The target was a phage tail terminator family protein from the Bacillus cereus group, possibly a single domain of it.

Target sequence: MNTNYETENVMQTYEDALVAKLLEIFPTYDIFTAVSGQQLTDNCLVVDIRLSNLQRESESVQRRTIMTDIGVMSTEGEYAVENKLMSITHLSFGNITKVIKSARFNKVDGLYHLTFSIYLTEIL

Starting nanobody (VHH) sequence: QVQLVESGGGLVQAGGSLRLSCAASGFTFSVWRMEWYRQAPGKEREGVAYISQPGHGTRYADSVKGRFTISRDNAKNTVYLQMNSLKPEDTAVYYCNVNRSRYLGRGRNYWGQGTQVTVSA

Predicted starting complex, target first:
Amino acid sequence: MNTNYETENVMQTYEDALVAKLLEIFPTYDIFTAVSGQQLTDNCLVVDIRLSNLQRESESVQRRTIMTDIGVMSTEGEYAVENKLMSITHLSFGNITKVIKSARFNKVDGLYHLTFSIYLTEIL
Amino acid sequence: QVQLVESGGGLVQAGGSLRLSCAASGFTFSVWRMEWYRQAPGKEREGVAYISQPGHGTRYADSVKGRFTISRDNAKNTVYLQMNSLKPEDTAVYYCNVNRSRYLGRGRNYWGQGTQVTVSA
């Protein structure tokens, strides 16, 4: 689904802010935000960001959901990675600040993952 | 608006050195990986060097390993390519690149105008 320029700008601002936060937490890690021909490193993050379709909540309110999955390949132990990832309690991007309430930490196939959703609400 | 402006190209004898610079603006430079590419006449554009966001993860095309060094200065929003032991085969237009990631199935590559490097025998 194509996005208009305003949604595209918000998503780019979100991605920039998320990557900046991750570099604060993992200052020596490479961060990949798309699958490419590049080989992943021993200490890296793979970030997947998706934007939901527009959902009407009422006659005057609509919403999109930003779904975020942060994959971590790390030589550090599971608890150290978990503590670092769970330190992400909020994100500020543009004029928007969101609290991250329902983050989930999982280990899948040797990779650690943090997943969460952020809601963008628009009043019509 | 994302802008990338390369400079430092020129004519140099084989065995010589050049240092290319790429000044970046319009995005948060420090959070993105940066790359150098080159395009020789009649050939496709090819990757030359890559540098990670913090600046210590680097990779090079096999043809330039040991001769070229990529670096960045996040305070100046600038990425550099030090080119030593230049060969006529290095003759090309050199481009700075940032690929700001894809979402909803679209990717954005941003390119500078390029700077010509010519290495004479």

The site combined a helical face, running from Thr7 to Glu24, with a neighbouring stretch of loop and strand from Pro27 to Ala34. It offered acidic side chains (Glu8, Glu15, Asp16, Asp30) alongside nonpolar ones (Met11, Val19, Ala20, Leu23, Phe32). The starting binder set CDR1 mainly against the helix, CDR2 near the strand and CDR3 toward the helix's N-terminal end. Residues are numbered sequentially along each chain, with no antibody numbering scheme. All structures and binding outcomes here came from computation, and none was measured.

The first variant put serine in place of the binder's Thr28, alanine in place of Val31 and serine in place of Arg108. Val31 had rested on the target's Val19, Ala20 and Leu23, Thr28 had grazed Asp16, and Arg108 had no regular partner. Carrying these mutations, the binder was predicted to bind worse than the starting design. No reliable pose emerged, but shrinking Val31 may have left the nonpolar patch poorly covered.

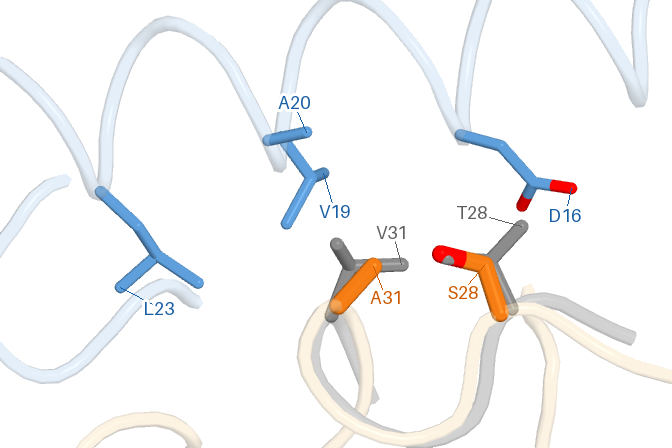
Alanine in place of Val31 and serine in place of Thr28 near target Asp16, Val19, Ala20 and Leu23, with old side chains gray, new ones orange and target residues blue. These views use one predicted model apiece and draw its polar contacts as dashes; the text follows the consensus of the predictions, so the two can differ.

Next came serine in place of CDR2's Pro54, which had lain against the target's Thr28. With this mutation, predicted binding went up, and the variant became the current lead. Ser54 hydrogen-bonded to the backbone of target Pro27, which proline cannot do, and release from the rigid ring may also have helped the loop settle.

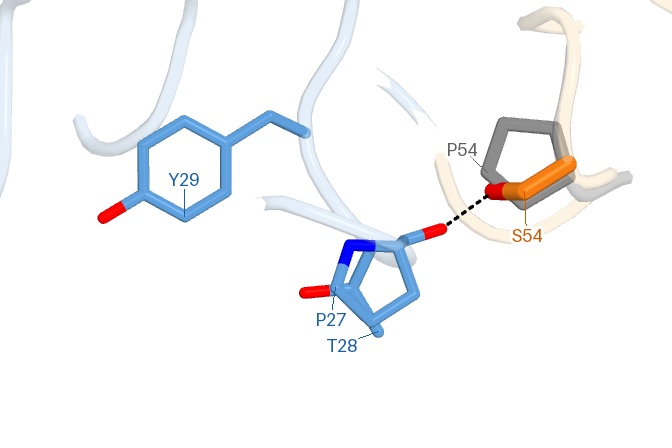
Serine in place of Pro54 near target Pro27, Thr28 and Tyr29.

Tyrosine in place of the binder's Thr28 was combined with leucine in place of Gln53 and tyrosine in place of Ser101. Gln53 had touched the target's Leu23 and hydrogen-bonded to the Ile31 backbone, while Ser101 had bonded to Glu15 and Thr33. Computed affinity turned out far lower. The pose was uncertain, though leucine cannot make side-chain hydrogen bonds and tyrosine may have been too large for position 101.

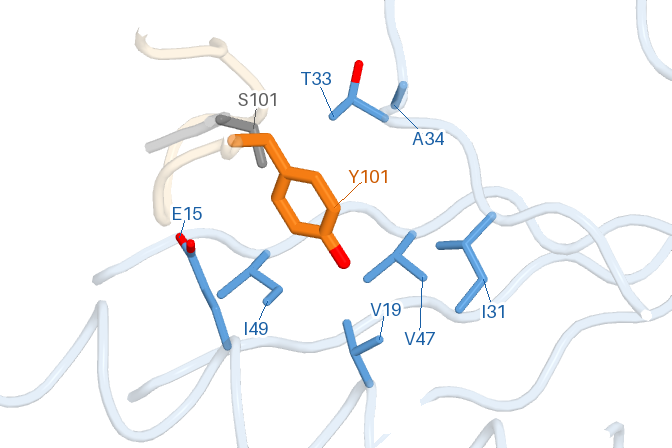
Tyrosine in place of Ser101 near target Glu15, Val19, Ile31, Thr33 and Ala34.

Another variant had lysine in place of the binder's Thr28, arginine in place of Val31 and arginine in place of Ser52. The old residues had sat by the target's Asp16, the Val19–Ala20 patch and Asp30, respectively. In silico, affinity declined steeply relative to the current lead, and the binder could not be placed with confidence. Positive charges might suit an acidic surface, but these long chains probably lacked room.

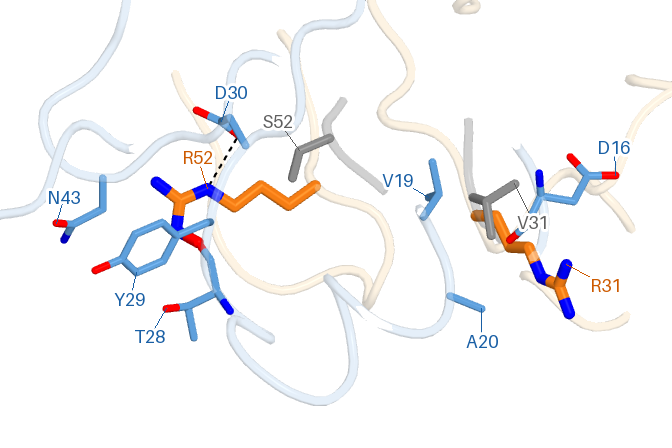
Arginine in place of both Val31 and Ser52 near target Asp16, Val19, Ala20 and Asp30.

Lysine in place of Ser52, valine in place of Gln53 and arginine in place of Ser101 altered the binder's contacts with target Asp30, Ile31, Glu15 and Thr33. This binder was predicted to bind far worse. Without a trustworthy structure, crowding at the two serine positions and loss of the glutamine's hydrogen bond both remained plausible causes.

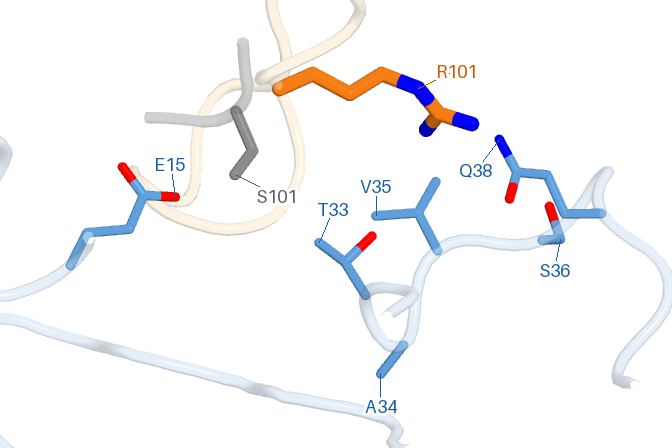
Arginine in place of Ser101 near target Glu15, Thr33, Ala34 and Gln38.

The next mutations were phenylalanine in place of Tyr50, threonine in place of Ser54 and glutamine in place of Arg100. Tyr50 had skimmed the target's Asp30 and Phe32, Ser54 had bonded to Pro27, and Arg100 had leaned on Gln12. When they were applied, modelled binding went down. Thr54 kept its bond and Phe50 met Asp30, but Gln100 found no lasting partner, and the binder's Trp32 lost its hold on Glu15 and Asp16. Removing a positive charge beside the acidic helix may have contributed.

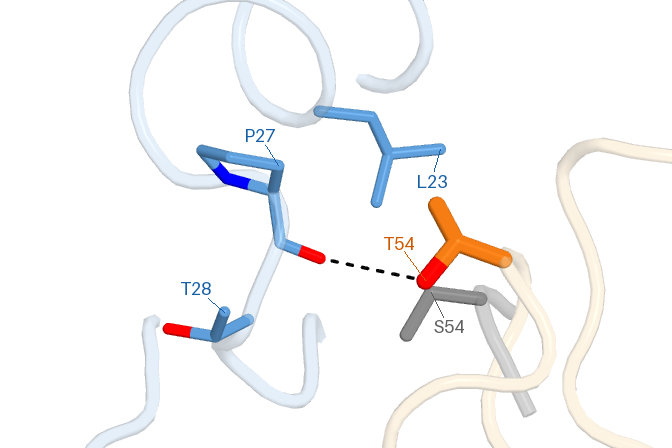
Threonine in place of Ser54 near target Leu23, Pro27 and Thr28.

Isoleucine in place of the binder's Thr28, tryptophan in place of Gln53 and lysine in place of Ser101 followed, at positions facing target Asp16, Ile31 and Thr33, respectively. Predicted affinity came out much lower, with no dependable pose. Once again, a lost glutamine and a bulky residue at 101 came together, so their effects could not be separated.

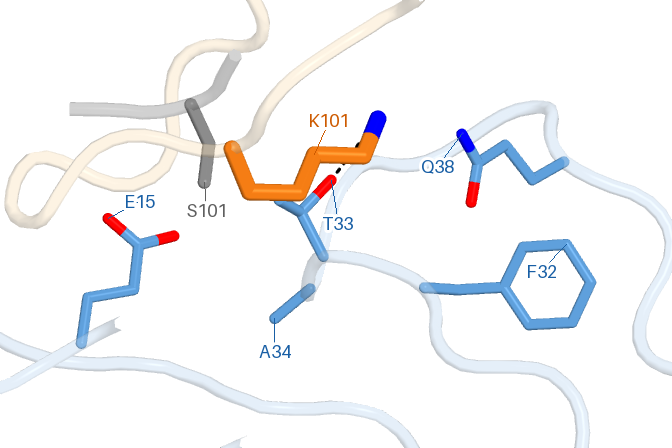
Lysine in place of Ser101 near target Glu15, Phe32, Thr33 and Ala34.

One variant paired glycine in place of Ser52 with aspartate in place of Ser54, and added phenylalanine in place of Tyr103. The serines had contacted the target's Asp30 and Pro27, and the tyrosine had covered Glu8, Met11 and Leu51. In silico, affinity fell far below that of the current lead. No convincing complex was obtained, so the cause stayed unclear.

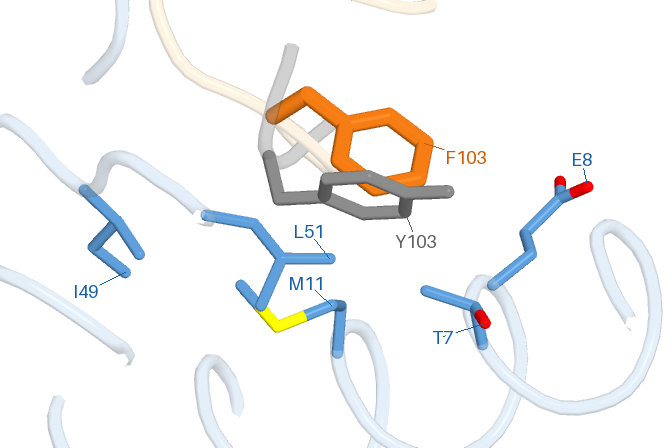
Phenylalanine in place of Tyr103 near target Glu8, Met11, Ile49 and Leu51.

Aspartate in place of Ser54, the binder's hydrogen-bond partner for the target's Pro27 backbone, was then tested alone. Carrying it, the binder was predicted to bind worse. Asp54 made no persistent contact, the pose shifted, and Gln53 exchanged its bond to the Ile31 backbone for one to Tyr29. A carboxylate cannot donate a hydrogen bond to a backbone carbonyl, and the target's nearby Asp30 may have repelled it.

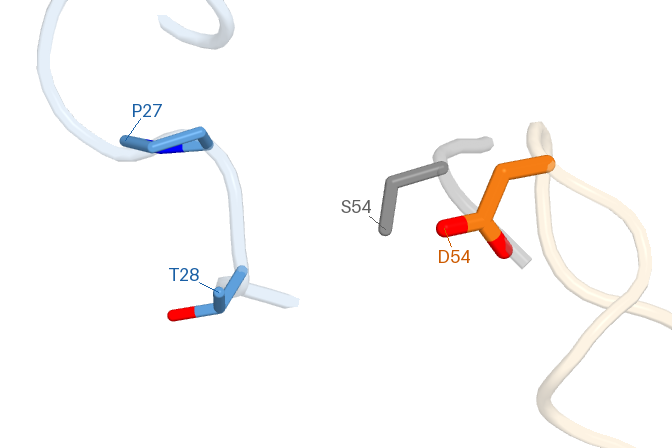
Aspartate in place of Ser54 near target Pro27 and Thr28.

The following variant had leucine in place of Ser54, glycine in place of Ser101 and aspartate in place of Gly107. Ser54 had bonded to the target's Pro27 and Ser101 to Glu15 and Thr33, while Gly107 had no stable contact. Predicted binding rose sharply, and all three were carried into the current lead. Leu54 nestled against Leu23 and Pro27, Gly101 only brushed Ala34, and Asp107 stayed clear. The binder's Arg33, His56 and Tyr103 gained hydrogen bonds to the backbone of target Ile31, Pro27 and Met11, respectively, although some contacts with Glu8 and Gln39 disappeared. Nonpolar cover at 54 and less bulk at 101 may have allowed a closer fit, but neither was tested alone.

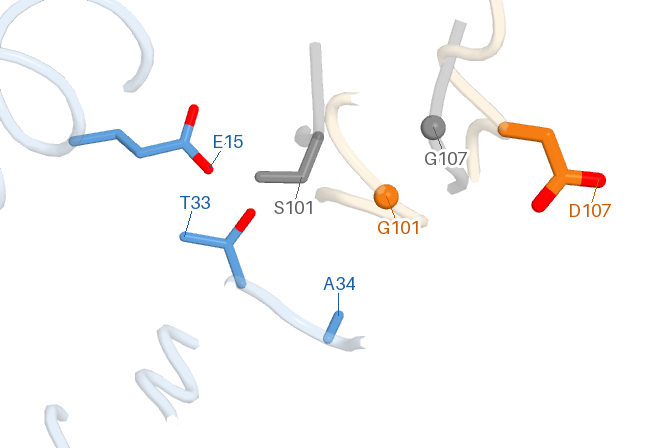
Glycine in place of Ser101 and aspartate in place of Gly107, with target Glu15, Thr33 and Ala34.

Valine in place of the binder's Thr28, isoleucine in place of Ser52 and leucine in place of Tyr103 came next. Thr28 by now hydrogen-bonded to the target's Asp16, Ser52 lay lightly against Asp30, and Tyr103 bonded to the Met11 backbone while touching Glu15 and Ile49. Computed affinity turned out lower. Val28 still met Asp16 but could not bond to it, and Leu103 rested on Met11 and Gln12. Ile52 pressed against target Thr28 and Asp30, perhaps disturbing its neighbours, since Arg33 and Tyr50 both lost hydrogen bonds.

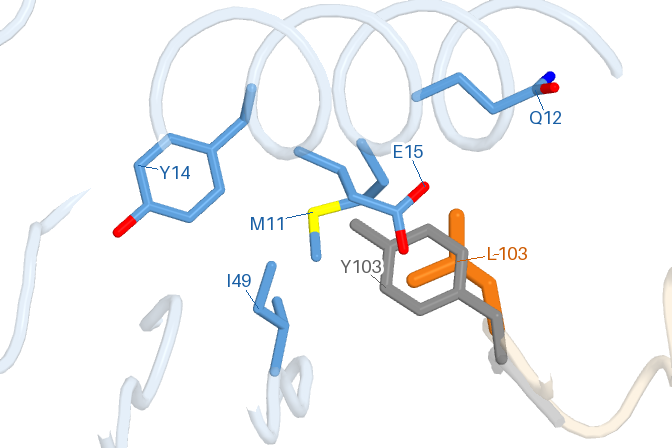
Leucine in place of Tyr103 near target Met11, Gln12, Glu15 and Ile49.

Isoleucine in place of Arg106 changed a CDR3 residue that had formed a salt bridge with the target's Glu8. In silico, affinity was on par with the current lead, which was retained. Ile106 made no steady contact, suggesting that the bridge contributed little, as is common for ion pairs exposed to water.

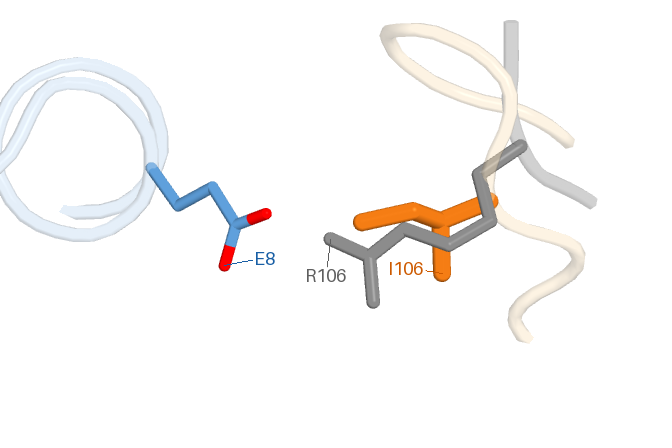
Isoleucine in place of Arg106 near target Glu8.

A further variant put threonine in place of Tyr50, proline in place of Arg100 and histidine in place of Arg108. Tyr50 had bonded to the target's Asp30, Arg100 to Gln12 and (through its backbone) Thr33, and Arg108 had paired with Glu15. The resulting binder was predicted to bind much worse. Thr50 and His108 were out of contact, Pro100 hardly met Glu15 and Thr33, and three backbone hydrogen bonds elsewhere vanished. Losing two arginines over an acidic helix probably hurt, and proline may have constrained CDR3.

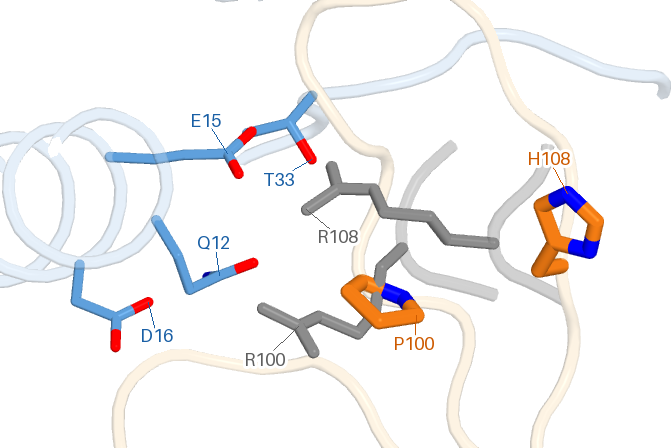
Proline in place of Arg100 and histidine in place of Arg108 near target Gln12, Glu15, Asp16 and Thr33.

Tryptophan in place of Val31 was tried with valine in place of Gln53 and phenylalanine in place of Leu104. These positions had covered the target's Asp16, Val19 and Ala20, its Leu23 and Ile31, and its Met11, respectively. Modelled binding dropped a long way, and the pose was unresolved. Tryptophan may have overfilled a shallow patch, while valine lacked glutamine's amide.

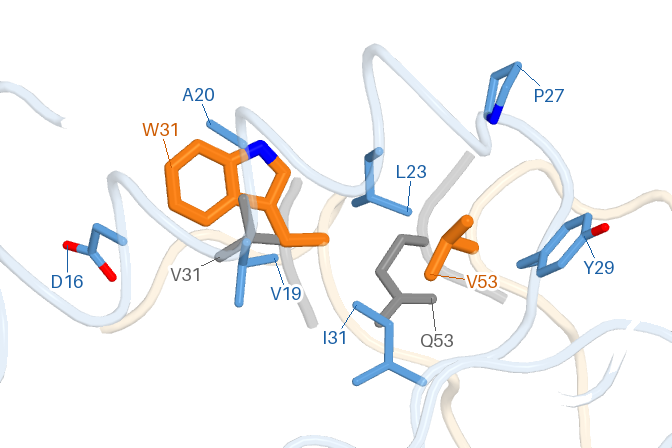
Tryptophan in place of Val31 and valine in place of Gln53 near target Val19, Ala20, Leu23 and Ile31.

Tyrosine in place of Val31, aspartate in place of Gln53 and histidine in place of Arg106 revisited the contacts with target Val19, Ile31 and Glu8. Predicted affinity was far lower, again without a credible pose. Because Arg106 had seemed dispensable, the changes at 31 and 53 were the likelier causes.

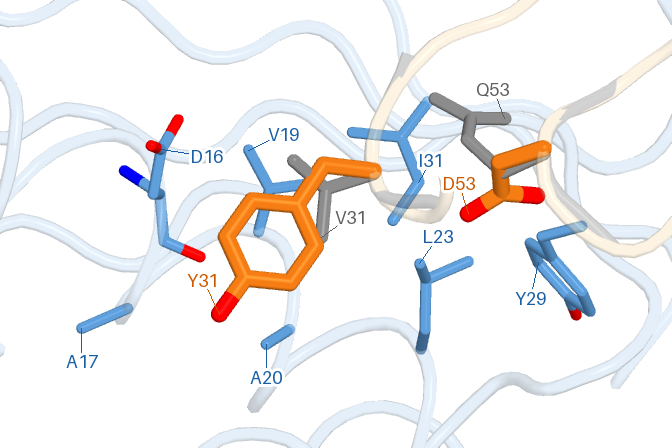
Tyrosine in place of Val31 and aspartate in place of Gln53, laid onto the current lead's pose near target Asp16, Val19, Leu23 and Ile31.

The next variant had isoleucine in place of Leu54, phenylalanine in place of Tyr103 and lysine in place of Leu104. Leu54 had rested on the target's Leu23 and Pro27, and both CDR3 residues on Met11. In silico, affinity declined greatly. Ile54 kept the same partners, Phe103 retained only Met11, and Tyr50 and His56 lost hydrogen bonds. Lys104 ended up near the target's Arg64, so trading a nonpolar contact for like-charge repulsion was a likely contributor.

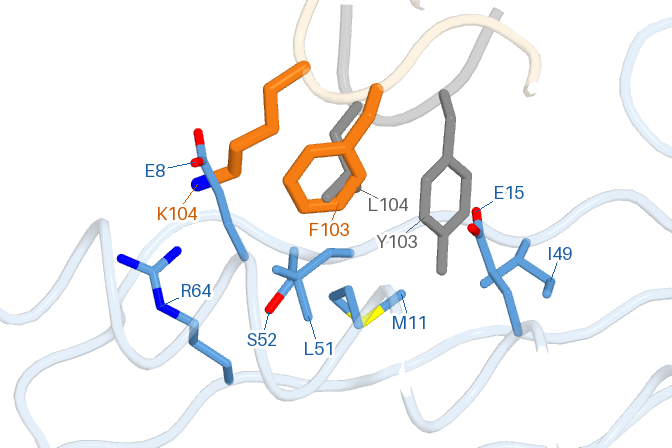
Phenylalanine in place of Tyr103 and lysine in place of Leu104 near target Met11, Ile49, Leu51 and Arg64.

Asparagine in place of Gly101, arginine in place of Tyr103 and histidine in place of Arg108 changed residues that had faced the target's Ala34, Met11 and Glu15, respectively. Carrying them, the binder was expected to bind far worse than the current lead. Asn101 lay against Ala34, Arg103 left Met11 for a salt bridge with Asp48, and His108 lost Glu15. The new ion pair apparently did not make up for the contacts surrendered along the helix.

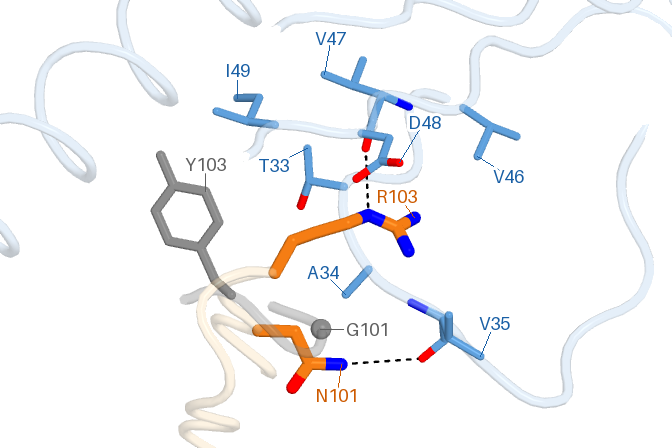
Arginine in place of Tyr103 and asparagine in place of Gly101 near target Thr33, Ala34, Asp48 and Ile49.

Serine in place of Tyr50 was combined with arginine in place of Leu54 and leucine in place of Tyr103. The old residues had engaged the target's Asp30, its Leu23 and Pro27, and its Met11, Glu15 and Ile49, respectively. Predicted binding went up, making this the current lead. Arg54 still lay along Leu23 and Pro27, presumably using its aliphatic stem, and Leu103 covered Met11 and Gln12. Ser50 made no regular contact, but the binder's Arg33 gave up its Ile31 hydrogen bond and formed a salt bridge with Asp30, perhaps using room the tyrosine had vacated. Leu103 and a small residue at 50 had each appeared in weaker variants, so the credit belonged to the combination.

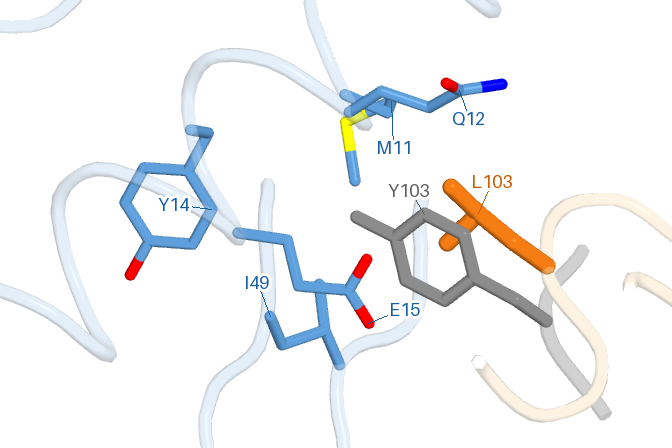
Leucine in place of Tyr103 near target Met11, Gln12, Glu15 and Ile49.

That variant was the best overall, with a confidently modelled interface and far better predicted binding than the start. It differed from the starting nanobody by Ser50, Arg54, Gly101, Leu103 and Asp107.

Final sequence: QVQLVESGGGLVQAGGSLRLSCAASGFTFSVWRMEWYRQAPGKEREGVASISQRGHGTRYADSVKGRFTISRDNAKNTVYLQMNSLKPEDTAVYYCNVNRGRLLGRDRNYWGQGTQVTVSA

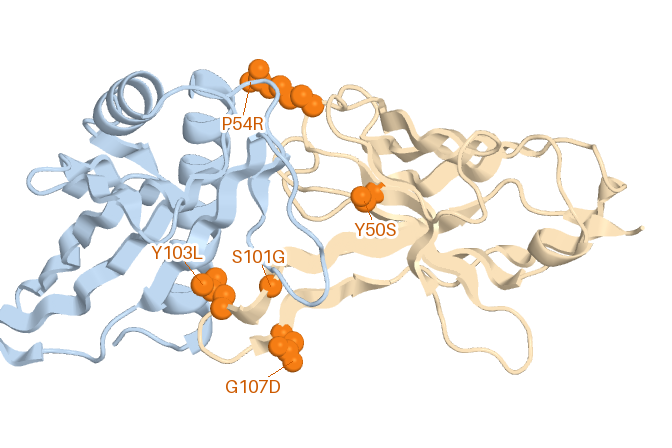
The whole final complex, with the target pale blue, the binder pale orange and side chains that differ from the start as orange spheres.

For this target, the predictions favored nonpolar contacts along the helix, bordered by partners for its acids. The binder's Val31 fitted over Val19 and Ala20, and Leu103 and Leu104 covered Met11. Its Thr28, Trp32 and Arg100 engaged Asp16, Arg108 paired with Glu15, and Arg33 and Arg59 paired with Asp30, whereas the bridge from Arg106 to Glu8 appeared optional. At the strand, the models favored glutamine at 53 to bond with the Ile31 backbone, and leucine or arginine at 54 to lie across Leu23 and Pro27. Small residues suited 52 and 101, and serine at 50 worked alongside the Arg33 salt bridge.

The predictions disfavored aspartate at 54, the only penalty isolated by a single mutation. On the weaker evidence of combined mutations, they also argued against replacing Val31 or Gln53, adding bulk at 52 or 101, removing the arginines at 100 and 108, and placing a positive charge at 104 near the target's Arg64.